# Shaping a nanobody against a rotifer RNI-like protein

The target is an RNI-like protein from Rotaria sp. Silwood2, possibly a single domain of it, and the binder is a 116-residue nanobody. All structures and binding effects here come from computation, not experiment.

Target sequence: MDDQFNSTIHLIRGADDVSQLQACNNNEIDDEGVRLIAEALANNESIHTLKLNTNSITDMGAAYLAEILNENKTITVLELNSNKIQDKGIENLADIIIKNKTLKTLSLNNNPSVLGVALEKFVTVRHNKELKCLQIWGKHIGLIGAKYISLGLQENTTLTELDLTYCNIGEEGMKNIADALNYNKVNVRKLIE

Starting nanobody: EVKLVESGGGLVQPGGSLRLSCAASGSNFIIVLMGWYRQTPGKQRDLVADIFRDGLTIYGDSVKGRFTISRDNTKNTVYLQMNSLKPEDTAVYYCYGVVSLANEYWGQGTQVTVSS

A model of the two together, with the target as the first chain:
Amino acid sequence: MDDQFNSTIHLIRGADDVSQLQACNNNEIDDEGVRLIAEALANNESIHTLKLNTNSITDMGAAYLAEILNENKTITVLELNSNKIQDKGIENLADIIIKNKTLKTLSLNNNPSVLGVALEKFVTVRHNKELKCLQIWGKHIGLIGAKYISLGLQENTTLTELDLTYCNIGEEGMKNIADALNYNKVNVRKLIE
Amino acid sequence: EVKLVESGGGLVQPGGSLRLSCAASGSNFIIVLMGWYRQTPGKQRDLVADIFRDGLTIYGDSVKGRFTISRDNTKNTVYLQMNSLKPEDTAVYYCYGVVSLANEYWGQGTQVTVSS
Repeated sequence: MDDQFNSTIHLIRGADDVSQLQACNNNEIDDEGVRLIAEALANNESIHTLKLNTNSITDMGAAYLAEILNENKTITVLELNSNKIQDKGIENLADIIIKNKTLKTLSLNNNPSVLGVALEKFVTVRHNKELKCLQIWGKHIGLIGAKYISLGLQENTTLTELDLTYCNIGEEGMKNIADALNYNKVNVRKLIE
Repeated sequence: EVKLVESGGGLVQPGGSLRLSCAASGSNFIIVLMGWYRQTPGKQRDLVADIFRDGLTIYGDSVKGRFTISRDNTKNTVYLQMNSLKPEDTAVYYCYGVVSLANEYWGQGTQVTVSS
């Protein structure tokens, strides 16, 4: 971890009026770095955007973020694209959808492929009234993953962007998603296979 | 391939209690999520409570603190303990379940009536 990372920790802990943090993209931040960021965020009420794309965050780092976001009331954007988050990390981040009432954007694009069953808790998107944008494109979530997502879309009225690019969901998976969108009349603006 | 059977509905006075149960039967399935929705005629159905296999629960706002959902994974059965019942709780209560293949199944519903 370098001087840029230490400066980022200082900003999070300070009284500075910073509404977003785009630190640490391409900075090789690992799970220990995320733990330090999470500790610094524990008392922060000014950061609204946390972008940690293109790092080395695994399931353990995802768990640290999920834990702090379950209590945080100010972050509205979390980006974790191009990391090393797998099944267990996805399951932990799904707890945010259940418990957090302020997050608007969750982006997990281009992480290692997960089994569709790791998306079981995304059914709870049906009860979430705050999330606007969900991006989880990657390979091998498959038909089962698409079906869990479609169950979550049923009765959801707030999600406006869903990105499933390169998810290998097939024609049947696309039909499940399309049927769910028609059933609840949710206005999803981006659906890419 | 999965069948859900509710029981325990009926008539109760305001302030009273009821316990609903829903048993899932079938072969070669794992139930990821079980739960209850309720519907009053002419209205959209409302979430009552959900429970995941790992015990994580979600409650509808109007029942939080009064209703408790639990499940017995060995019997594939979900229970809803309904306390401090109000006339507004009068509805048909539907059990539902989601299996590991992400298929959704629904029971036929059981009537709960709260009136003095």

The nanobody sits against a helical face of the target. Its CDR2 covers the target's Ile98, Lys121 and Thr124, while CDR3 runs along Ile144, Lys147, Tyr148 and Leu151. CDR1 reaches the target's Glu120, and the framework meets His127 and Glu155.

Residues are numbered sequentially along each chain, not by an antibody scheme. Every swap is in the nanobody, and each variant is built on and compared with the running best, initially the starting design.

## 1. F52V and V98N

Phe52 in CDR2 rests on the target's Lys121 and Thr124, and Val98 in CDR3 on Leu151. Is this pair positive, negative or null for affinity?

Result: Strongly negative, by prediction. The variant finds no reliable binding position. Both swaps remove nonpolar surface, a plausible cause, though their effects cannot be separated.

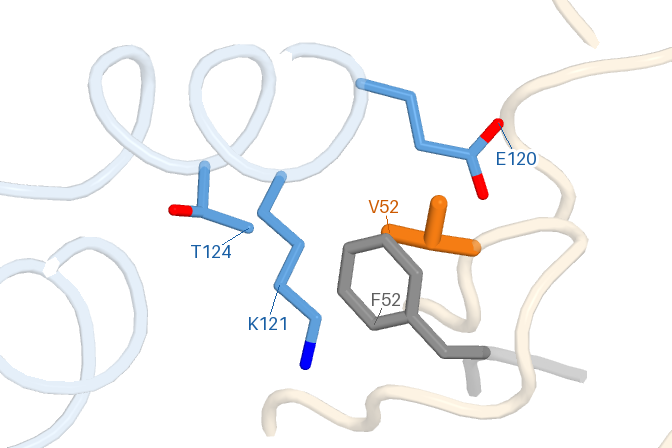
F52V near the target's Glu120, Lys121 and Thr124, with the old side chain gray, the new one orange and target residues blue. Here and below, any dashes link polar atoms that lie close in one sampled model; only those that persist from model to model count as bonds in the text.

## 2. V98Y

Val98, which touches the target's Leu151, now changes alone. Is the variant affinity-enhancing, affinity-reducing or neutral?

Result: Sharply affinity-reducing in the model, again with no trustworthy placement. The site probably suits a compact nonpolar side chain and lacks room for a tyrosine ring.

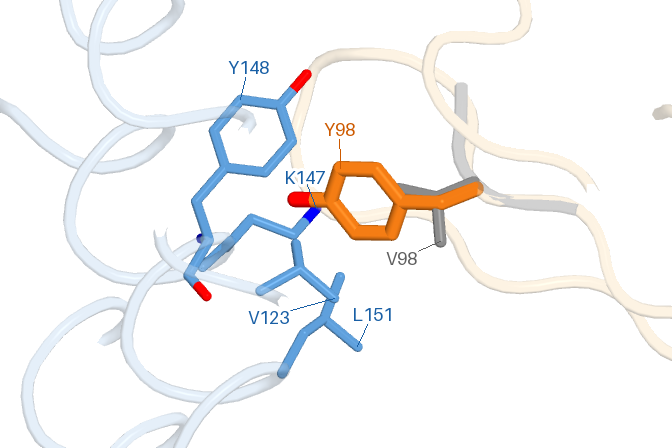
V98Y overlaid on the earlier design's pose, with the target's Val123, Lys147, Tyr148 and Leu151.

## 3. V99D

Val99 in CDR3 hydrogen-bonds through its backbone to the target's Tyr148. In which direction does V99D push binding?

Result: Upward, as computed, and V99D joins the running best. The backbone bond persists, the nanobody's Val98 gains contact with Tyr148, and its Glu104 loses a salt bridge to the target's Arg126. These contacts do not clearly explain the gain, though aspartate may suit a solvent-exposed spot better than valine.

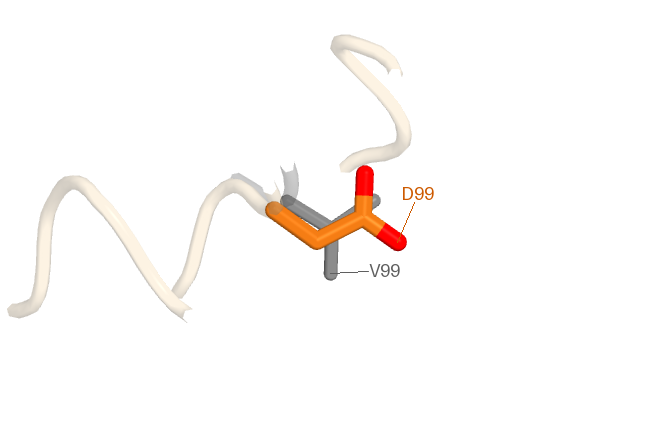
V99D, with no target residue close enough to be drawn.

## 4. V32N and A102L

Val32 in CDR1 leans on the target's Glu120, and Ala102 in CDR3 nestles against Lys147 and Tyr148. Do these swaps rate as positive, negative or null?

Result: Very negative, most likely, with no dependable model of the complex. Leucine may crowd the space that alanine fills, but V32N could contribute too.

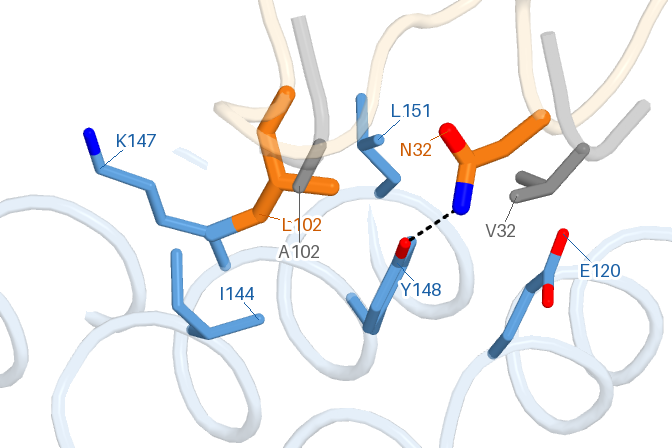
A102L and V32N among the target's Glu120, Ile144, Lys147, Tyr148 and Leu151.

## 5. V32H and E104F

Val32 touches the target's Glu120, and Glu104 in CDR3 lies against Leu151. Does this variant enhance affinity, reduce it or leave it alone?

Result: Predicted affinity falls steeply, and the nanobody's placement becomes uncertain. Either new ring might fit poorly, and there are no reliable contacts to say which.

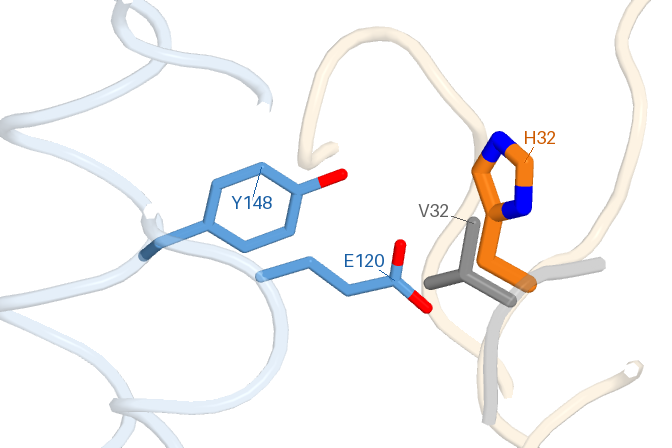
V32H beside the target's Glu120 and Tyr148.

## 6. S100L and E104N

Ser100 in CDR3 makes a backbone hydrogen bond to the target's Tyr148, while Glu104 contacts Leu151. Which way does this pair push binding?

Result: Downward, in the prediction. Both contacts survive, so they do not account for the decline. Losing a negative charge near the target's Arg126 is one possibility, and an ill-suited leucine is another.

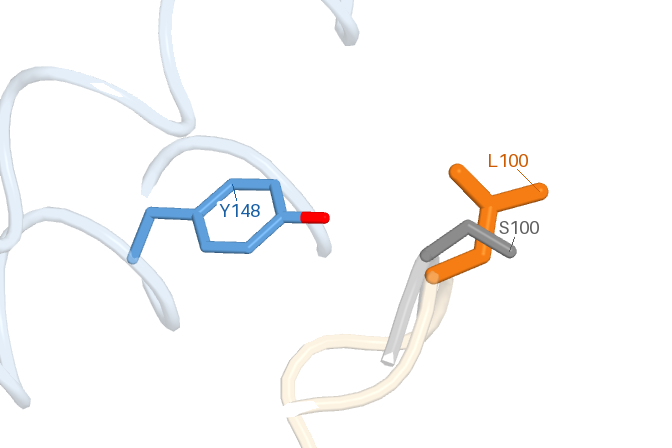
S100L next to the target's Tyr148.

## 7. Y96V and N103P

In CDR3, Tyr96 lies against the target's Arg126 and hydrogen-bonds to it, while Asn103 only grazes Lys147. Are these swaps positive, negative or null for affinity?

Result: Heavily negative, most likely, and no convincing bound arrangement emerges. Valine cannot supply tyrosine's hydrogen bond, and proline restricts the loop's backbone. Either could be responsible.

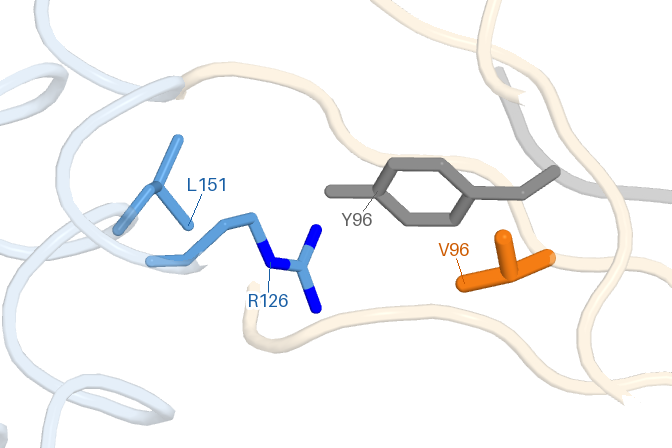
Y96V with the target's Arg126 and Leu151.

## 8. L101M

Leu101 in CDR3 only brushes the target's Ile144, Lys147 and Tyr148. Would you class L101M as affinity-enhancing, affinity-reducing or neutral?

Result: Affinity-enhancing, by computation, so the running best now carries V99D and L101M. Met101 settles against Ile144. Its flexible, unbranched side chain probably reaches that nonpolar surface more easily than leucine does.

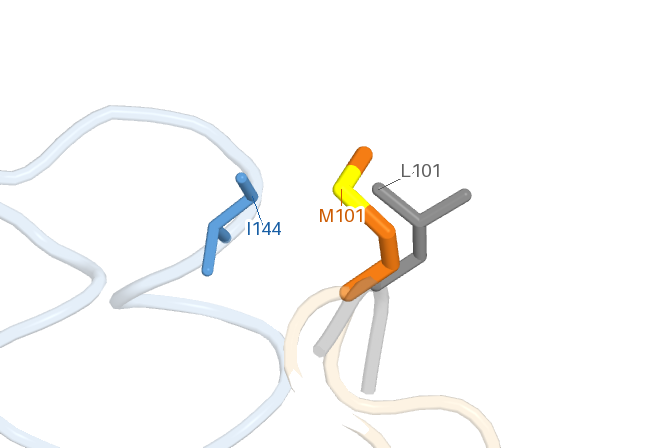
L101M beside the target's Ile144.

## 9. D99T and E104R

Asp99 holds the backbone bond to the target's Tyr148, and Glu104 rests on Leu151. Where do these swaps send binding?

Result: Far downward, the model predicts. Both contacts remain, and Arg104 adds a hydrogen bond to the target's Gln154 and a salt bridge to Glu155, but it also comes close to the positive Arg126. The nanobody's framework Tyr37 leaves the target's His127 for Glu155, and Val32 picks up Tyr148. Charge repulsion may outweigh the new bonds, although the variant also gives up the helpful Asp99.

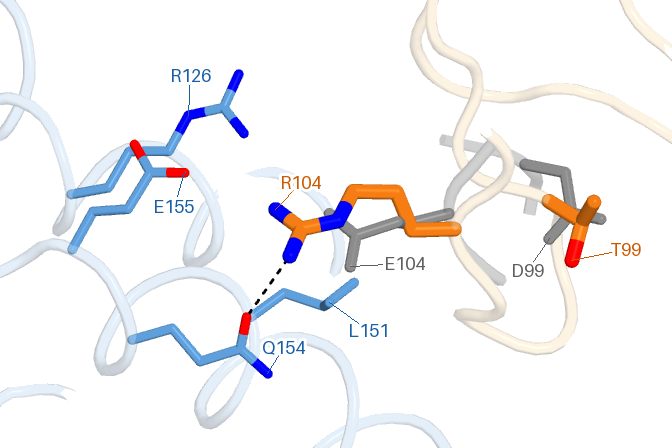
E104R and D99T, with the target's Arg126, Leu151, Gln154 and Glu155.

## 10. F52Y

Phe52 sits on the target's Lys121 and Thr124. Is adding a hydroxyl to its ring positive, negative or null?

Result: Negative, most likely. Tyr52 keeps Lys121 but loses Thr124, and the nanobody's Leu56 slips off Lys121. Its Arg53 gains a salt bridge to the target's Glu120 and Ile58 reaches His127, but Asp54 approaches the like-charged Asp95. The hydroxyl seems to unsettle the fit of CDR2.

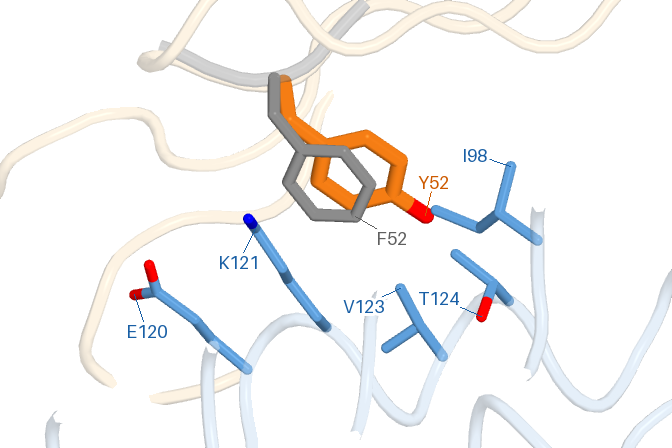
F52Y among the target's Ile98, Glu120, Lys121, Val123 and Thr124.

## 11. L56Y

Leu56 in CDR2 contacts the target's Ile98 and Lys121. Is L56Y affinity-enhancing, affinity-reducing or neutral?

Result: Affinity-reducing, as modelled. Tyr56 keeps those neighbors and extends to the target's Asp95 and Lys99, while the nanobody's Phe52 gains Glu120. The wider contact does not explain the loss, though covering charged residues without pairing them may carry a cost.

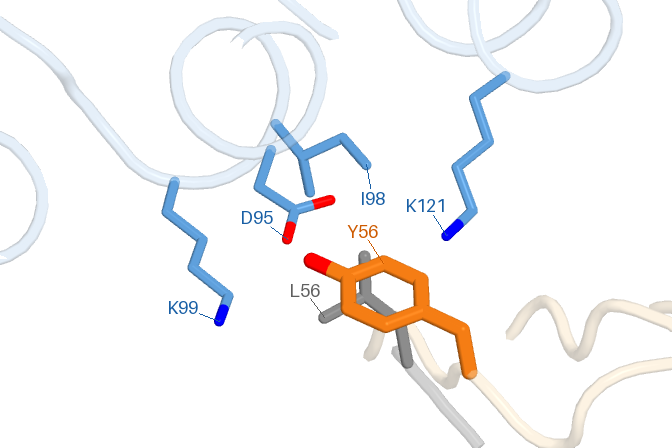
L56Y with the target's Asp95, Ile98, Lys99 and Lys121.

## 12. V32R and I58L

Val32 touches the target's Glu120, and Ile58 in CDR2 lies on Ile98 and Thr124. In which direction does this pair push binding?

Result: Upward, by prediction, and both swaps enter the running best. Arg32 forms a salt bridge with Glu120 and rests against the target's Val117. Leu58 keeps isoleucine's partners and adds His127, while Phe52 gains Glu120.

In exchange, the nanobody loses hydrogen bonds from Tyr37 to Arg126 and from Asp50 to His127, and Tyr96 fits less closely against Arg126. Charge pairing and a better nonpolar fit are both plausible sources of the gain, so neither swap gets sole credit.

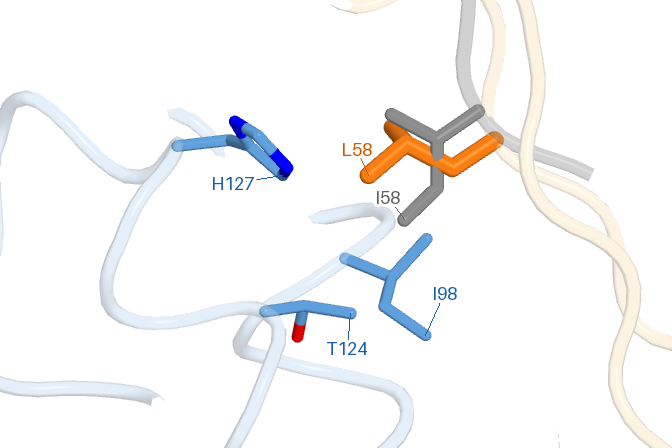
I58L against the target's Ile98, Thr124 and His127.

## 13. R32N

Arg32 contacts the target's Val117 and forms a salt bridge with Glu120. Does R32N rate as positive, negative or null for affinity?

Result: Negative, most likely. Asn32 still touches Glu120 and hydrogen-bonds to it, but the salt bridge and the Val117 contact are gone. This suggests that arginine's charge and reach offer more than a short, neutral polar group can.

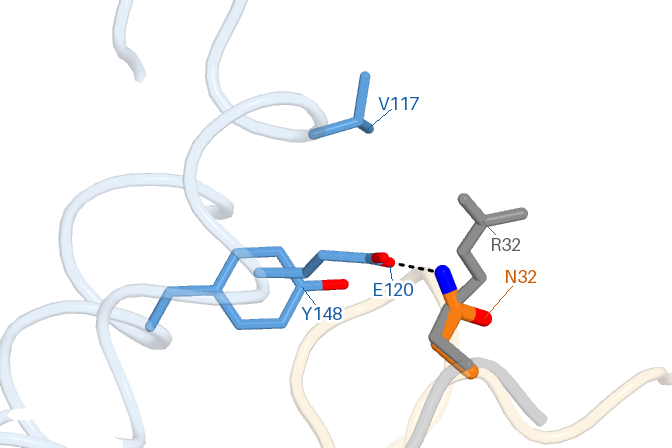
R32N near the target's Val117, Glu120 and Tyr148.

## 14. L58Y

Leu58 spans the target's Ile98, Thr124 and His127. Does a tyrosine here enhance affinity, reduce it or make no difference?

Result: It reduces predicted affinity. Tyr58 retains only His127, and the nanobody's Tyr37 loses its hold on that histidine, although Asp50 regains a hydrogen bond to it. The ring is probably too bulky for a spot that takes leucine or isoleucine.

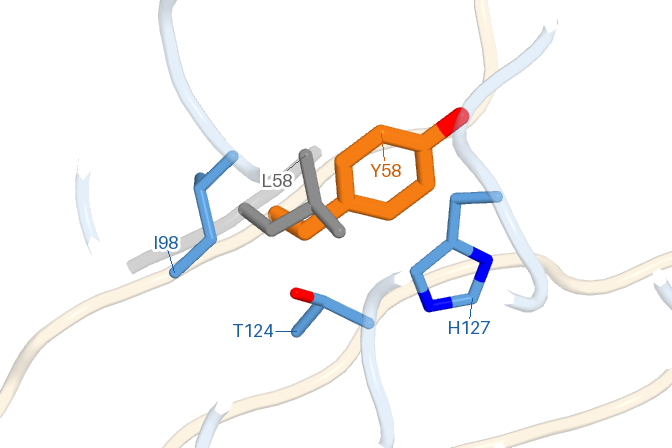
L58Y with the target's Ile98, Thr124 and His127.

## 15. N103D

In the running best, Asn103 hydrogen-bonds to the target's Lys147. Which way does N103D move binding?

Result: Nowhere much; predicted binding stays about the same, and Asn103 is kept. Asp103 forms a salt bridge with Lys147, and the nanobody's Tyr37 gains a hydrogen bond to Arg126. The added attraction may be offset by the cost of drawing a charged group out of water.

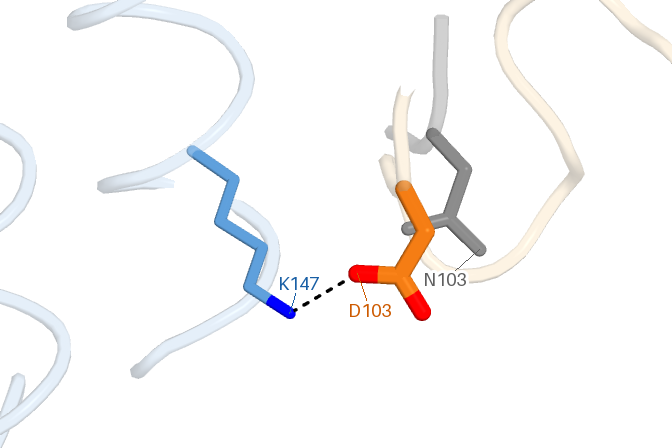
N103D beside the target's Lys147.

## 16. L33E

Leu33 in CDR1 makes only faint contact with the target's Val123. Is L33E positive, negative or null for affinity?

Result: Strongly negative, in the model. Glu33 forms a salt bridge with the target's Arg126, but the nanobody shifts position and its Leu58 loses Thr124. A charge in this nonpolar spot seems to find its partner at the expense of the wider fit.

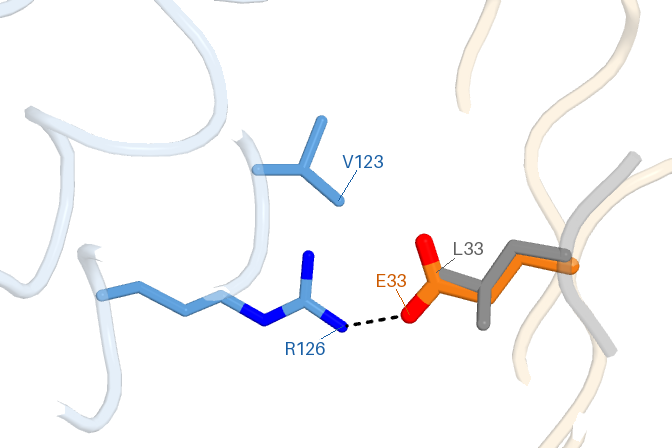
L33E with the target's Val123 and Arg126.

## 17. D54E and A102P

Asp54 in CDR2 forms a salt bridge with the target's Lys121, and Ala102 sits against Lys147 and Tyr148. Is the variant affinity-enhancing, affinity-reducing or neutral?

Result: Greatly affinity-reducing, by prediction. Glu54 loses the bridge and lands near the target's negative Glu120. Pro102 widens its contacts to Ile144 and Leu151, yet the nanobody's Val98 leaves Tyr148, and hydrogen bonds from Tyr37 to His127 and Tyr96 to Arg126 disappear. A misplaced charge and a crowded or stiffened CDR3 could each contribute.

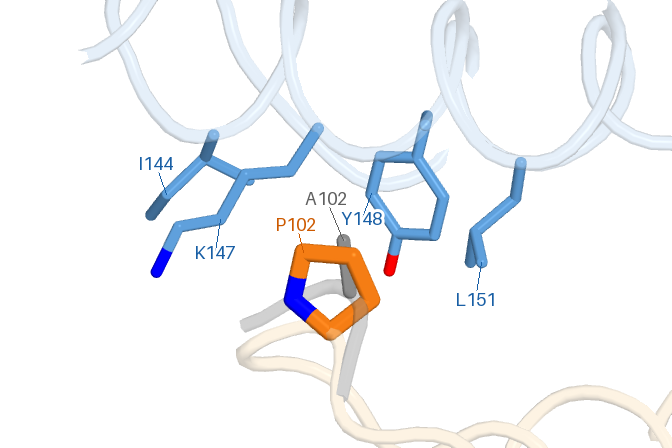
A102P among the target's Ile144, Lys147, Tyr148 and Leu151.

## The final design

The overall best is variant 12, which carries V32R, I58L, V99D and L101M. It is predicted to bind far better than the starting design, and its interface is modelled with confidence.

Final nanobody: EVKLVESGGGLVQPGGSLRLSCAASGSNFIIRLMGWYRQTPGKQRDLVADIFRDGLTLYGDSVKGRFTISRDNTKNTVYLQMNSLKPEDTAVYYCYGVDSMANEYWGQGTQVTVSS

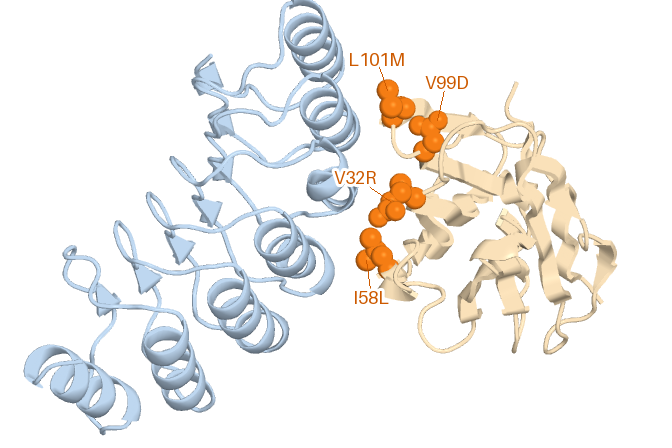
The whole final complex, with the target pale blue, the nanobody pale orange and side chains that differ from the start as orange spheres.

## What does this target want from a binder?

The predictions favor closely fitted nonpolar side chains. Phe52, Leu56 and Leu58 in CDR2 cover the target's patch around Ile98, Lys121 and Thr124. In CDR3, compact Val98 and Ala102 sit against Tyr148, and flexible Met101 reaches Ile144. Aspartate is preferred to valine at position 99, although its contact with Tyr148 runs through the backbone.

Around these, the models favor well-placed polar partners: Arg32 for the target's Glu120, Asp54 for Lys121, Tyr37 for His127, and Tyr96 and Glu104 for Arg126, with the Glu104 salt bridge present again in the final complex. Asparagine and aspartate at position 103 serve Lys147 about equally. Evidence for keeping Asp54, Tyr96, Ala102 and Glu104 comes only from paired swaps, and Tyr37 is never varied.

The predictions argue against tyrosine at 52, 56, 58 or 98, glutamate at 33 and, more tentatively, like charges near the target's Glu120 or Arg126. They favor an added contact or salt bridge only when the surrounding fit is preserved.